The target is a KaiC-like domain-containing protein from Halobacteriales, and the sequence used here may cover just one domain. The binder is an antibody Fv.

Target sequence: MSGLSAALDGESSVLVLSPSMSSETDEACVGMLTDSPPAEENVLWVTFTRSPDACIQDWLAHANGRPANLRFISVGETVRSVATSAPMQETSTDAVVDTLSNPGDLTGLGIKISEVLQQWHGNGNRTVACFHSLTALLQYSDVQTVYKFLHVLTGRFTTADVTAHFHLDPEAHDSQTINTLKTLFDAVAEFDGNEWNVKTR

Starting design: VH: EVKLDETGGGLVQPGRPMKLSCVASGFDFSKSLMNWVRQSPEKGLEWVAQILIEAFDYETYYSDSVKGRFTISRDDSKSSVYLQMNNLRVEDMGIYYCTGKHRKEDYWGQGTSVTVSS VL: DVVMTQTPLSLPVSLGDQASISCRSSQSVVTREGEILLRWYLQKPGQSPKVLIYKASTRMSGVPDRFSGSGSGTDFTLKISRVEAEDLGVYFCSQNLKYPYTFGGGTKLEIK

Predicted starting complex, target first:
Amino acid sequence: MSGLSAALDGESSVLVLSPSMSSETDEACVGMLTDSPPAEENVLWVTFTRSPDACIQDWLAHANGRPANLRFISVGETVRSVATSAPMQETSTDAVVDTLSNPGDLTGLGIKISEVLQQWHGNGNRTVACFHSLTALLQYSDVQTVYKFLHVLTGRFTTADVTAHFHLDPEAHDSQTINTLKTLFDAVAEFDGNEWNVKTR
Amino acid sequence: EVKLDETGGGLVQPGRPMKLSCVASGFDFSKSLMNWVRQSPEKGLEWVAQILIEAFDYETYYSDSVKGRFTISRDDSKSSVYLQMNNLRVEDMGIYYCTGKHRKEDYWGQGTSVTVSS
Amino acid sequence: DVVMTQTPLSLPVSLGDQASISCRSSQSVVTREGEILLRWYLQKPGQSPKVLIYKASTRMSGVPDRFSGSGSGTDFTLKISRVEAEDLGVYFCSQNLKYPYTFGGGTKLEIK
């Protein structure tokens, strides 16, 4: 194993610093979600702006096989229907989509995440998660509120044996915000426009 | 080597209390869901109680037959799980197993015998 | 409660025979994602139960391939293609989708 996944092996929570709307970010995201064979993984996406279909397309482009379980928590969506399975084509993965209409409701988001983790705990699969994105979340909650939420969430991921990564666009935030959030994570992976640079604590 | 050692069983009169203990080793106890399961000739295997991990606030669950009488607890620093059994009844007698679930593994102790008799 | 019903209660066999054990649940044991939360255990005399198969059909590490699990929804089967002496004991199915978690009544696999 080489590259970004190898550099992050053994880390529970990773902050990913990269520009929004980057193909290198999409590849890295799926790469961090496929550190084990997909058939042995539970995959959770928490998304604010990306649709489940877009995430599934990224998975199909960069992964070999379907995950054992696939769950989306779509935040800020005004969907009329409740969560349903969204199968991929051919040998598609059955996806379950849960929604949270108020992106400022971090207590509700935390509850939904915890319910998924509890359902999957002990089911025999490794659990991996992508949070996309902290940049979007900061449009609805201030830095101190987000910091408190992430402190609880990353601690929970560690104790629940979850590997997770969190996306932040460094060009969308001042350095004080970025440096404050960095303190919460075991590792920071930053794309400099050419390559990924990993710094662990 | 995985090991779960149950202790505390024995003979008890109806209406009296008893506390079971289980000490675990050889696996990541703090990330494991812990259960008590009992076995009797009349009822076979019966799930009794579960305690979750720190990530899930150590929440507890009980079968209806023991709810309000039994309390499951854990101490992660000692890799131990406990079952406080109050107001024991004859139908509670059997072999009590401590079980742990982590990833795909489903670990069982050898059990401790609880006899409820006047 | 989800009731787990096993048949037969006793299954006498000769060594080398195929054995088939049925487990039926009163409710579906399938998650929203389609995962089947059904396990098979073997309890040998004087021992605690040991899991053989989880997710209805996935063998635990070290379980011989003569054991196979199948089924969907509410009907499940454990097959042993060639019974060996070490396979004798009581087989249980169980579900852990809904509290209370429940077990089947057991099937004793024994020599004719």

The site centers on a helix and the following loop, roughly Ser114 to Arg126, flanked by the regions around Asn69, Asp98 and Asp161. Binder residues carry H: for the heavy chain or L: for the light chain, and target residues have no prefix. Numbering is sequential along each chain.

Every structure and outcome here comes from computation, with nothing measured at the bench. Each step applies its swaps together to the baseline, the best design so far.

## Step 1

Q: What happens with aspartate in place of H:Ala55 and glutamine in place of L:Glu33?

A: Predicted affinity falls sharply, and no reliable pose emerges. In the baseline, H:Ala55 in CDR-H2 fits against Thr159 and Ala160 and makes a backbone hydrogen bond to Arg156. L:Glu33 in CDR-L1 forms a salt bridge with Arg71. Adding charge to a snug spot or neutralizing that bridge could each be costly.

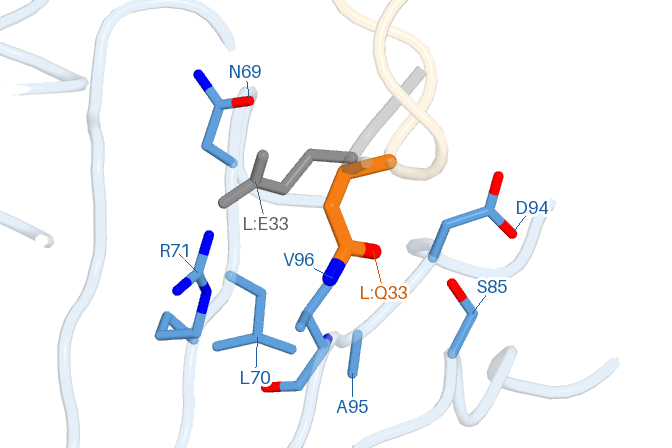
Glutamine in place of L:Glu33, overlaid on the earlier pose near Asn69, Arg71 and Val96, with the old side chain gray, the new one orange and target residues blue. Here and below, any dashes link polar atoms that lie close in one sampled model; the text follows the consensus of the predictions, so the two can differ.

## Step 2

Q: How about valine in place of H:Phe56, tyrosine in place of H:Lys104 and aspartate in place of L:Tyr54?

A: Computed binding goes far down, leaving the pose uncertain. The H:Phe56 ring lies across Leu117, Gln118 and His121 on the helix, a span valine probably cannot cover. H:Lys104 meets Gly124 and L:Tyr54 grazes Asn123, so those swaps may contribute too.

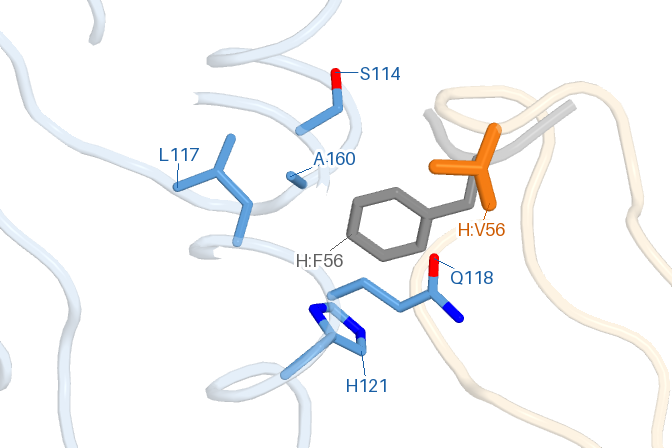
Valine in place of H:Phe56, overlaid on the earlier pose near Leu117, Gln118 and His121.

## Step 3

Q: What follows from histidine in place of H:Leu33 and phenylalanine in place of L:Arg32?

A: The pair is predicted to destabilize the complex severely. With no dependable pose, the baseline contacts are the only guide. H:Leu33 offers His121 a nonpolar surface, while L:Arg32 forms a salt bridge with Asp98 that phenylalanine cannot make.

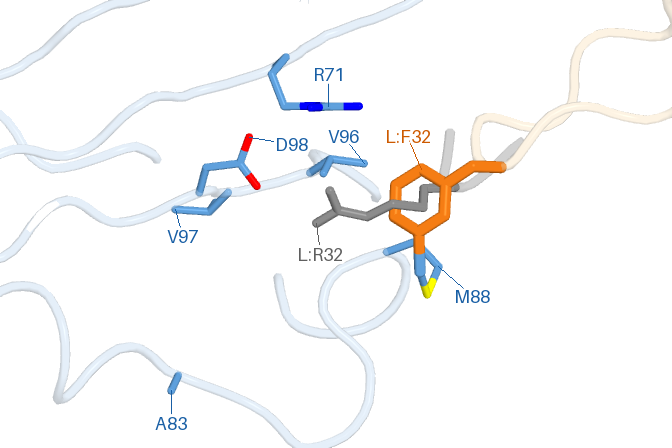
Phenylalanine in place of L:Arg32, near Arg71, Val96 and Asp98.

## Step 4

Q: And glutamine in place of H:Leu33, with leucine in place of H:Phe56?

A: Predicted affinity falls steeply, and the binder's position becomes unclear. Both original residues touch His121. Making one polar and removing the other's flat ring plausibly weakens the packing around it.

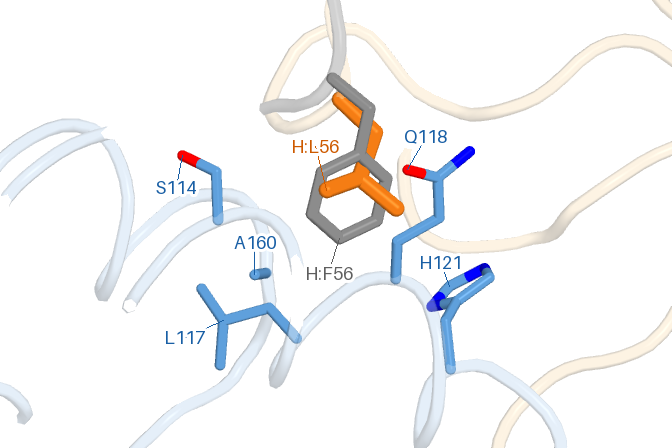
Leucine in place of H:Phe56, near Leu117, Gln118 and His121.

## Step 5

Q: What about aspartate in place of both H:Phe56 and L:Glu35?

A: Computed binding goes down heavily, without a settled pose. One swap replaces the ring on the helix with a small charged group. The other keeps its charge but may be too short for the hydrogen bonds L:Glu35 makes to Asn69, Asn123 and Asn125.

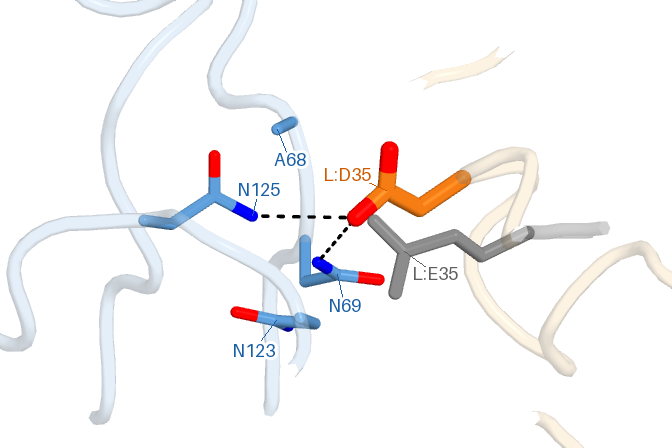
Aspartate in place of L:Glu35, near Asn69, Asn123 and Asn125.

## Step 6

Q: How does the design fare with phenylalanine in place of H:Leu52, glycine in place of H:Ile53 and glutamate in place of H:Asp57?

A: Predicted affinity falls. H:Phe52 keeps the Gln118 contact and adds His121, and H:Glu57 turns a glancing contact with Arg156 into a salt bridge. Glycine, however, gives up the packing of H:Ile53 against His121 and may loosen CDR-H2, perhaps outweighing those gains.

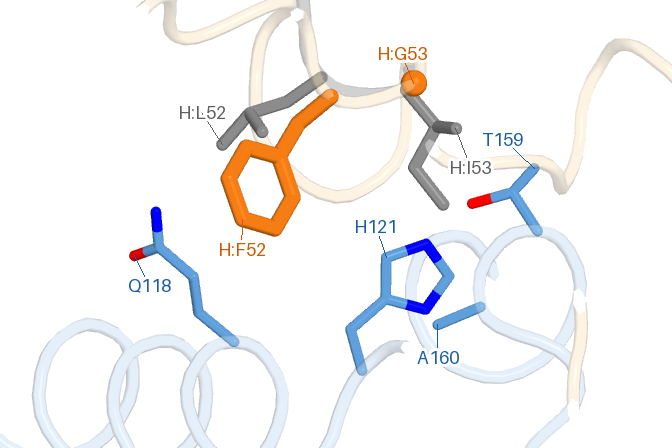
Phenylalanine in place of H:Leu52 and glycine in place of H:Ile53, near Gln118 and His121.

## Step 7

Q: What comes of phenylalanine in place of H:Leu52, isoleucine in place of H:Lys101 and glutamine in place of L:Leu37?

A: Computed binding goes up, and all three swaps enter the baseline. H:Phe52 again reaches His121, although H:Leu33 loses touch with it. In CDR-H3, H:Ile101 rests against Gly122 as lysine did, but without a charge, which may suit this close approach to the backbone. L:Gln37 now brushes Asn123, and H:Phe56 gains Ala160. No single swap can claim the improvement.

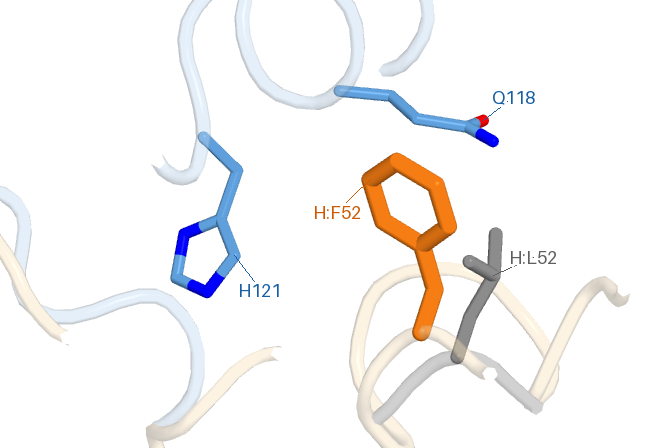
Phenylalanine in place of H:Leu52, near Gln118 and His121.

## Step 8

Q: What happens with threonine in place of H:Phe56, valine in place of L:Arg32 and methionine in place of L:Glu33?

A: A large destabilization is predicted, with no trustworthy pose. L:Arg32 only skims Met88 in this baseline. The likelier costs are losing the ring on the helix and the salt bridge from L:Glu33 to Arg71.

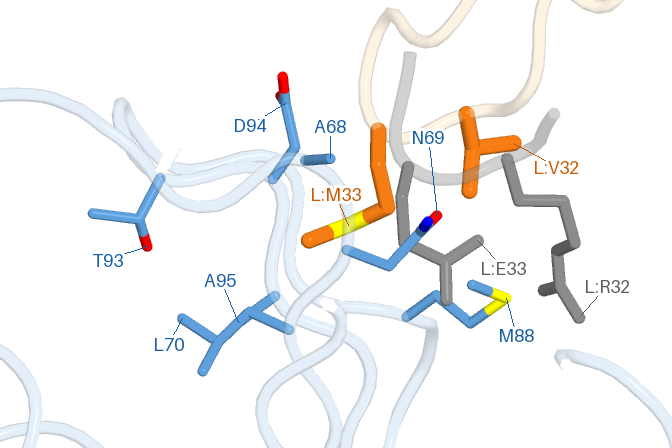
Methionine in place of L:Glu33 and valine in place of L:Arg32, overlaid on the earlier pose near Asn69, Leu70 and Met88.

## Step 9

Q: How about tyrosine in place of H:Arg103 and leucine in place of L:Ala56?

A: Predicted affinity rises, and both swaps carry forward. Arginine formed a salt bridge with Asp161 but sat close to the like-charged Arg126. Tyrosine gives up the bridge, keeps the backbone hydrogen bond to Gly124, and lies along Gly124, Asn125 and Arg126. Relieved repulsion and broader packing may explain the gain. Neither residue at L:56 steadily touches the target, though an indirect effect remains possible.

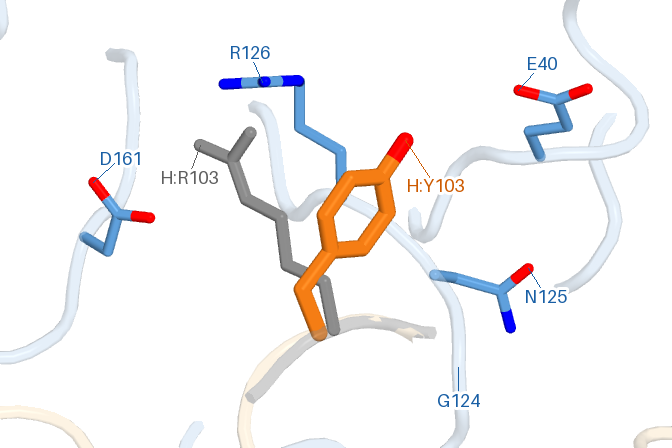
Tyrosine in place of H:Arg103, near Gly124, Asn125, Arg126 and Asp161.

## Step 10

Q: What follows from glutamine in place of H:Ile53 and serine in place of H:Ile101?

A: Computed binding goes down a long way. H:Gln53 retains only a faint contact with Thr159, losing those with His121 and Ala160, and H:Ser101 no longer holds against Gly122. The backbone hydrogen bonds from H:Lys31 to His121 and from H:Tyr103 to Gly124 also vanish, suggesting that the isoleucines help seat the binder.

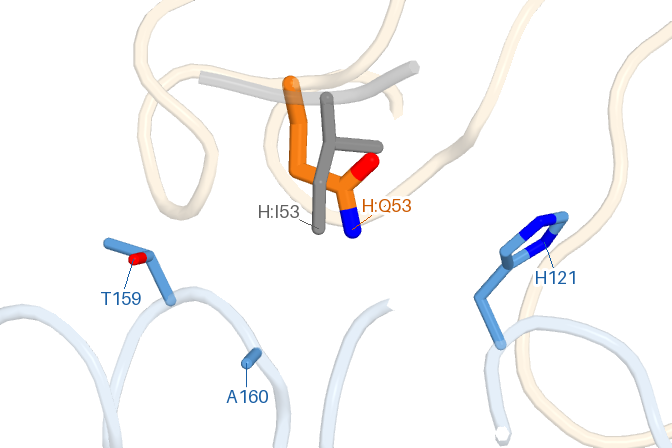
Glutamine in place of H:Ile53, near His121, Thr159 and Ala160.

## Step 11

Q: What if arginine goes in place of H:Lys104, L:Tyr54 and L:Lys55?

A: The set is predicted to destabilize the complex. H:Arg104 gains a salt bridge with Glu40, and L:Arg54 adds a hydrogen bond to the Gly124 backbone. L:Arg55 still bonds to Asn125 but loses lysine's packing and its hydrogen bond to the Ala39 backbone. CDR-L1 also sheds contacts with Asn69, Leu70 and Arg71, so the bulky, charged cluster may shift the fit.

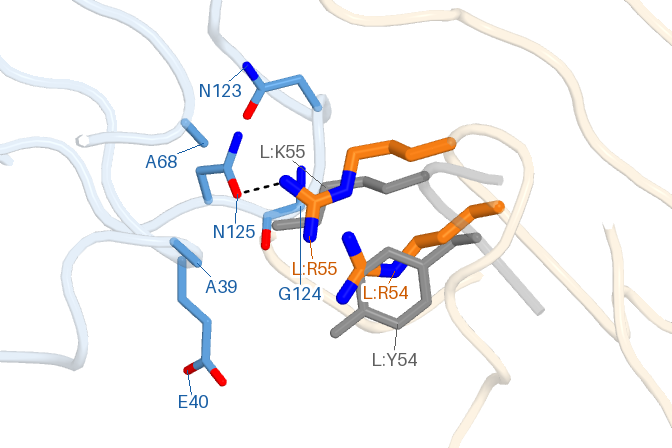
Arginine in place of L:Lys55 and L:Tyr54, near Ala39, Gly124 and Asn125.

## Step 12

Q: And phenylalanine in place of H:Tyr103, with methionine in place of L:Glu35?

A: Predicted affinity falls sharply. H:Phe103 keeps most of tyrosine's contacts, losing the packing against Gly124. L:Met35 touches Asn69 and Asn123 but gives up glutamate's hydrogen bonds to Asn69 and Asn125. Leaving these amides without their polar partner seems the likelier cost.

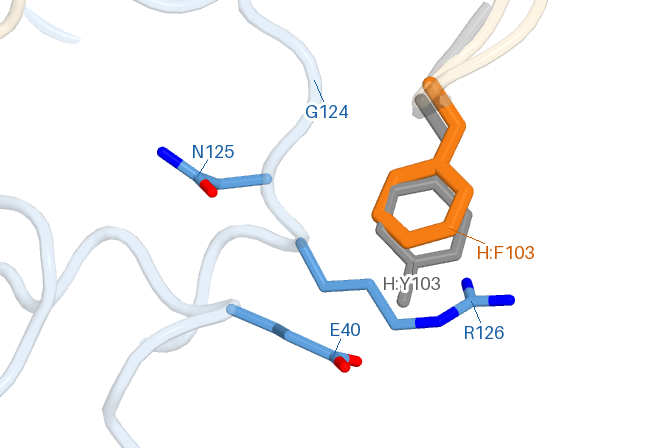
Phenylalanine in place of H:Tyr103, near Gly124, Asn125 and Arg126.

## Step 13

Q: What comes of leucine in place of H:Phe52 and arginine in place of H:His102?

A: The pair is predicted to stabilize the complex and joins the baseline. H:Arg102 turns a hydrogen bond with Asp161 into a salt bridge, restoring a charge pairing that CDR-H3 gave up in step 9. The original leucine at H:52 keeps the Gln118 contact, and H:Leu33 regains His121. Either swap could be helping.

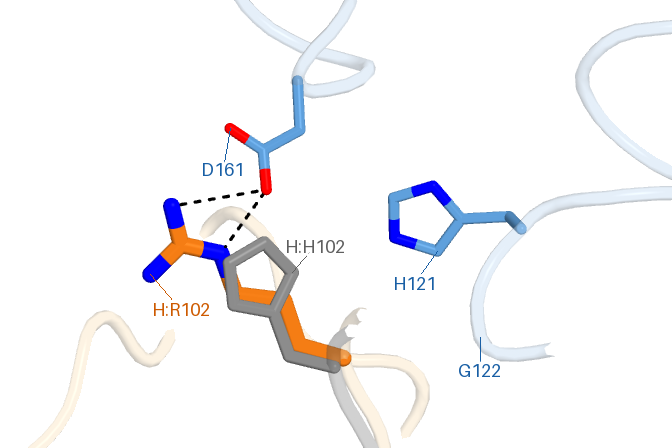
Arginine in place of H:His102, near His121, Gly122 and Asp161.

## Step 14

Q: How does the design fare with leucine in place of H:Ala55 and tyrosine in place of H:Ile101?

A: Computed binding goes far down, and the pose becomes unreliable. Both swaps add bulk where the baseline already touches the target, at Thr159 and Ala160 for alanine and at Gly122 for isoleucine. Crowding is a reasonable guess.

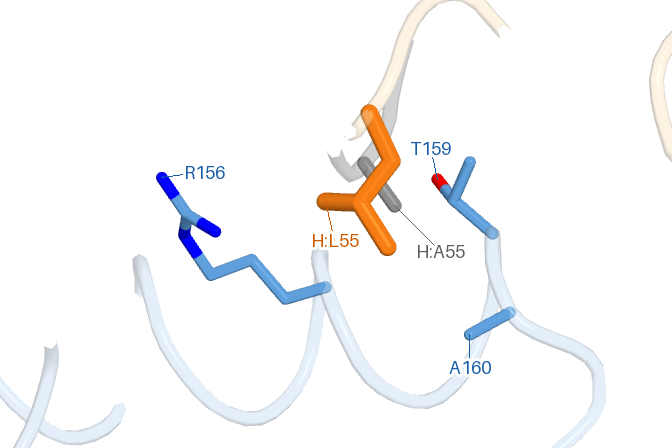
Leucine in place of H:Ala55, near Arg156, Thr159 and Ala160.

## Step 15

Q: What about valine in place of H:Phe56 and arginine in place of H:Lys104?

A: Predicted affinity falls steeply, with no convincing pose. H:Lys104 now pairs with Glu40, which arginine also managed in step 11. Suspicion therefore rests mainly on losing the ring against the helix and Ala160.

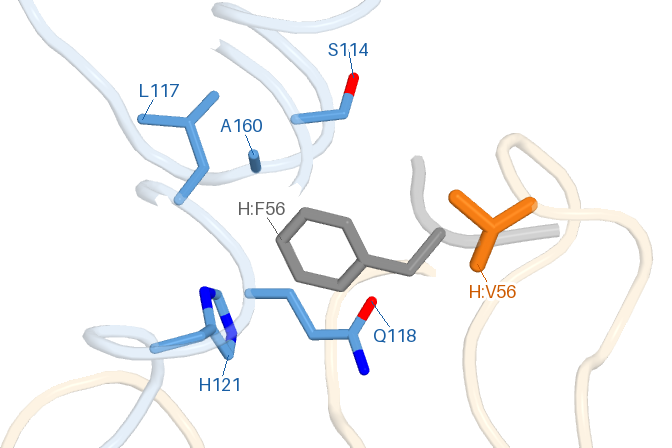
Valine in place of H:Phe56, overlaid on the earlier pose near Leu117, His121 and Ala160.

## Step 16

Q: What happens with leucine in place of H:Ile53 and tyrosine in place of H:Phe56?

A: Computed binding goes down. H:Leu53 still meets His121. H:Tyr56 keeps the helix contacts and adds a hydrogen bond to the Leu117 backbone, but loses Ala160. These modest differences do not clearly explain the decline.

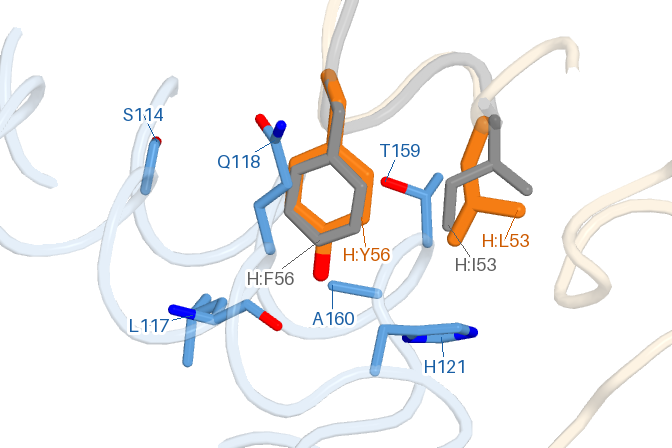
Tyrosine in place of H:Phe56 and leucine in place of H:Ile53, near Leu117, His121 and Ala160.

## Step 17

Q: What follows from aspartate in place of H:Phe56, serine in place of L:Thr31 and tryptophan in place of L:Tyr54?

A: The complex is predicted to be far less stable, and its pose is uncertain. Serine could in principle keep threonine's hydrogen bond to Asn69, while tryptophan might crowd Gly124, where tyrosine rests. Aspartate again puts a charge where a nonpolar ring covered the helix.

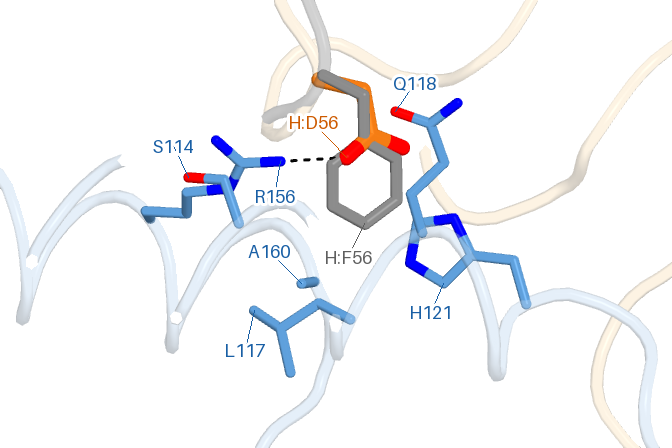
Aspartate in place of H:Phe56, near Leu117, Gln118 and His121.

## The resulting design

The best design is the baseline from step 13, with a confidently modelled interface and predicted affinity far above the start. It carries H:Ile101, H:Arg102, H:Tyr103, L:Gln37 and L:Leu56.

Final design: VH: EVKLDETGGGLVQPGRPMKLSCVASGFDFSKSLMNWVRQSPEKGLEWVAQILIEAFDYETYYSDSVKGRFTISRDDSKSSVYLQMNNLRVEDMGIYYCTGIRYKEDYWGQGTSVTVSS VL: DVVMTQTPLSLPVSLGDQASISCRSSQSVVTREGEIQLRWYLQKPGQSPKVLIYKLSTRMSGVPDRFSGSGSGTDFTLKISRVEAEDLGVYFCSQNLKYPYTFGGGTKLEIK

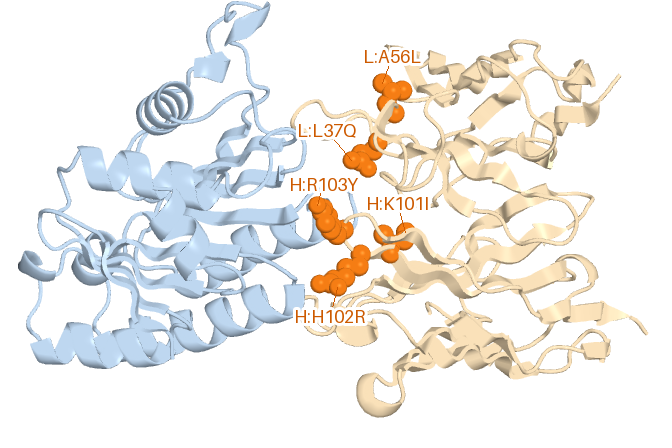
The whole final complex, with the target pale blue, the binder pale orange and side chains that differ from the start as orange spheres.

## What this target wants

Because swaps always came in groups, these preferences are inferences. Along the helix, the predictions favor nonpolar packing: phenylalanine at H:56, with H:Leu33, H:Leu52 and H:Ile53 around Gln118 and His121, and a small alanine at H:55 beside Thr159.

In CDR-H3, they favor isoleucine at H:101 against Gly122 and tyrosine at H:103 along Gly124 to Arg126. Positive side chains suit the acidic residues, with H:Lys31 and H:Arg102 at Asp161 and H:Lys104 at Glu40.

On the light chain, they favor polar partners: L:Glu33 for Arg71, L:Arg32 for Asp98, L:Glu35 for Asn69 and Asn125, L:Gln37 for Asn123, and L:Lys55 for Ala39 and Asn125.

The predictions argue against removing the ring at H:56, which accompanied an unreliable pose every time. They also disfavor enlarging H:55, putting serine or tyrosine at H:101, replacing H:Ile53 or the CDR-L1 glutamates, and clustering arginines near Gly124.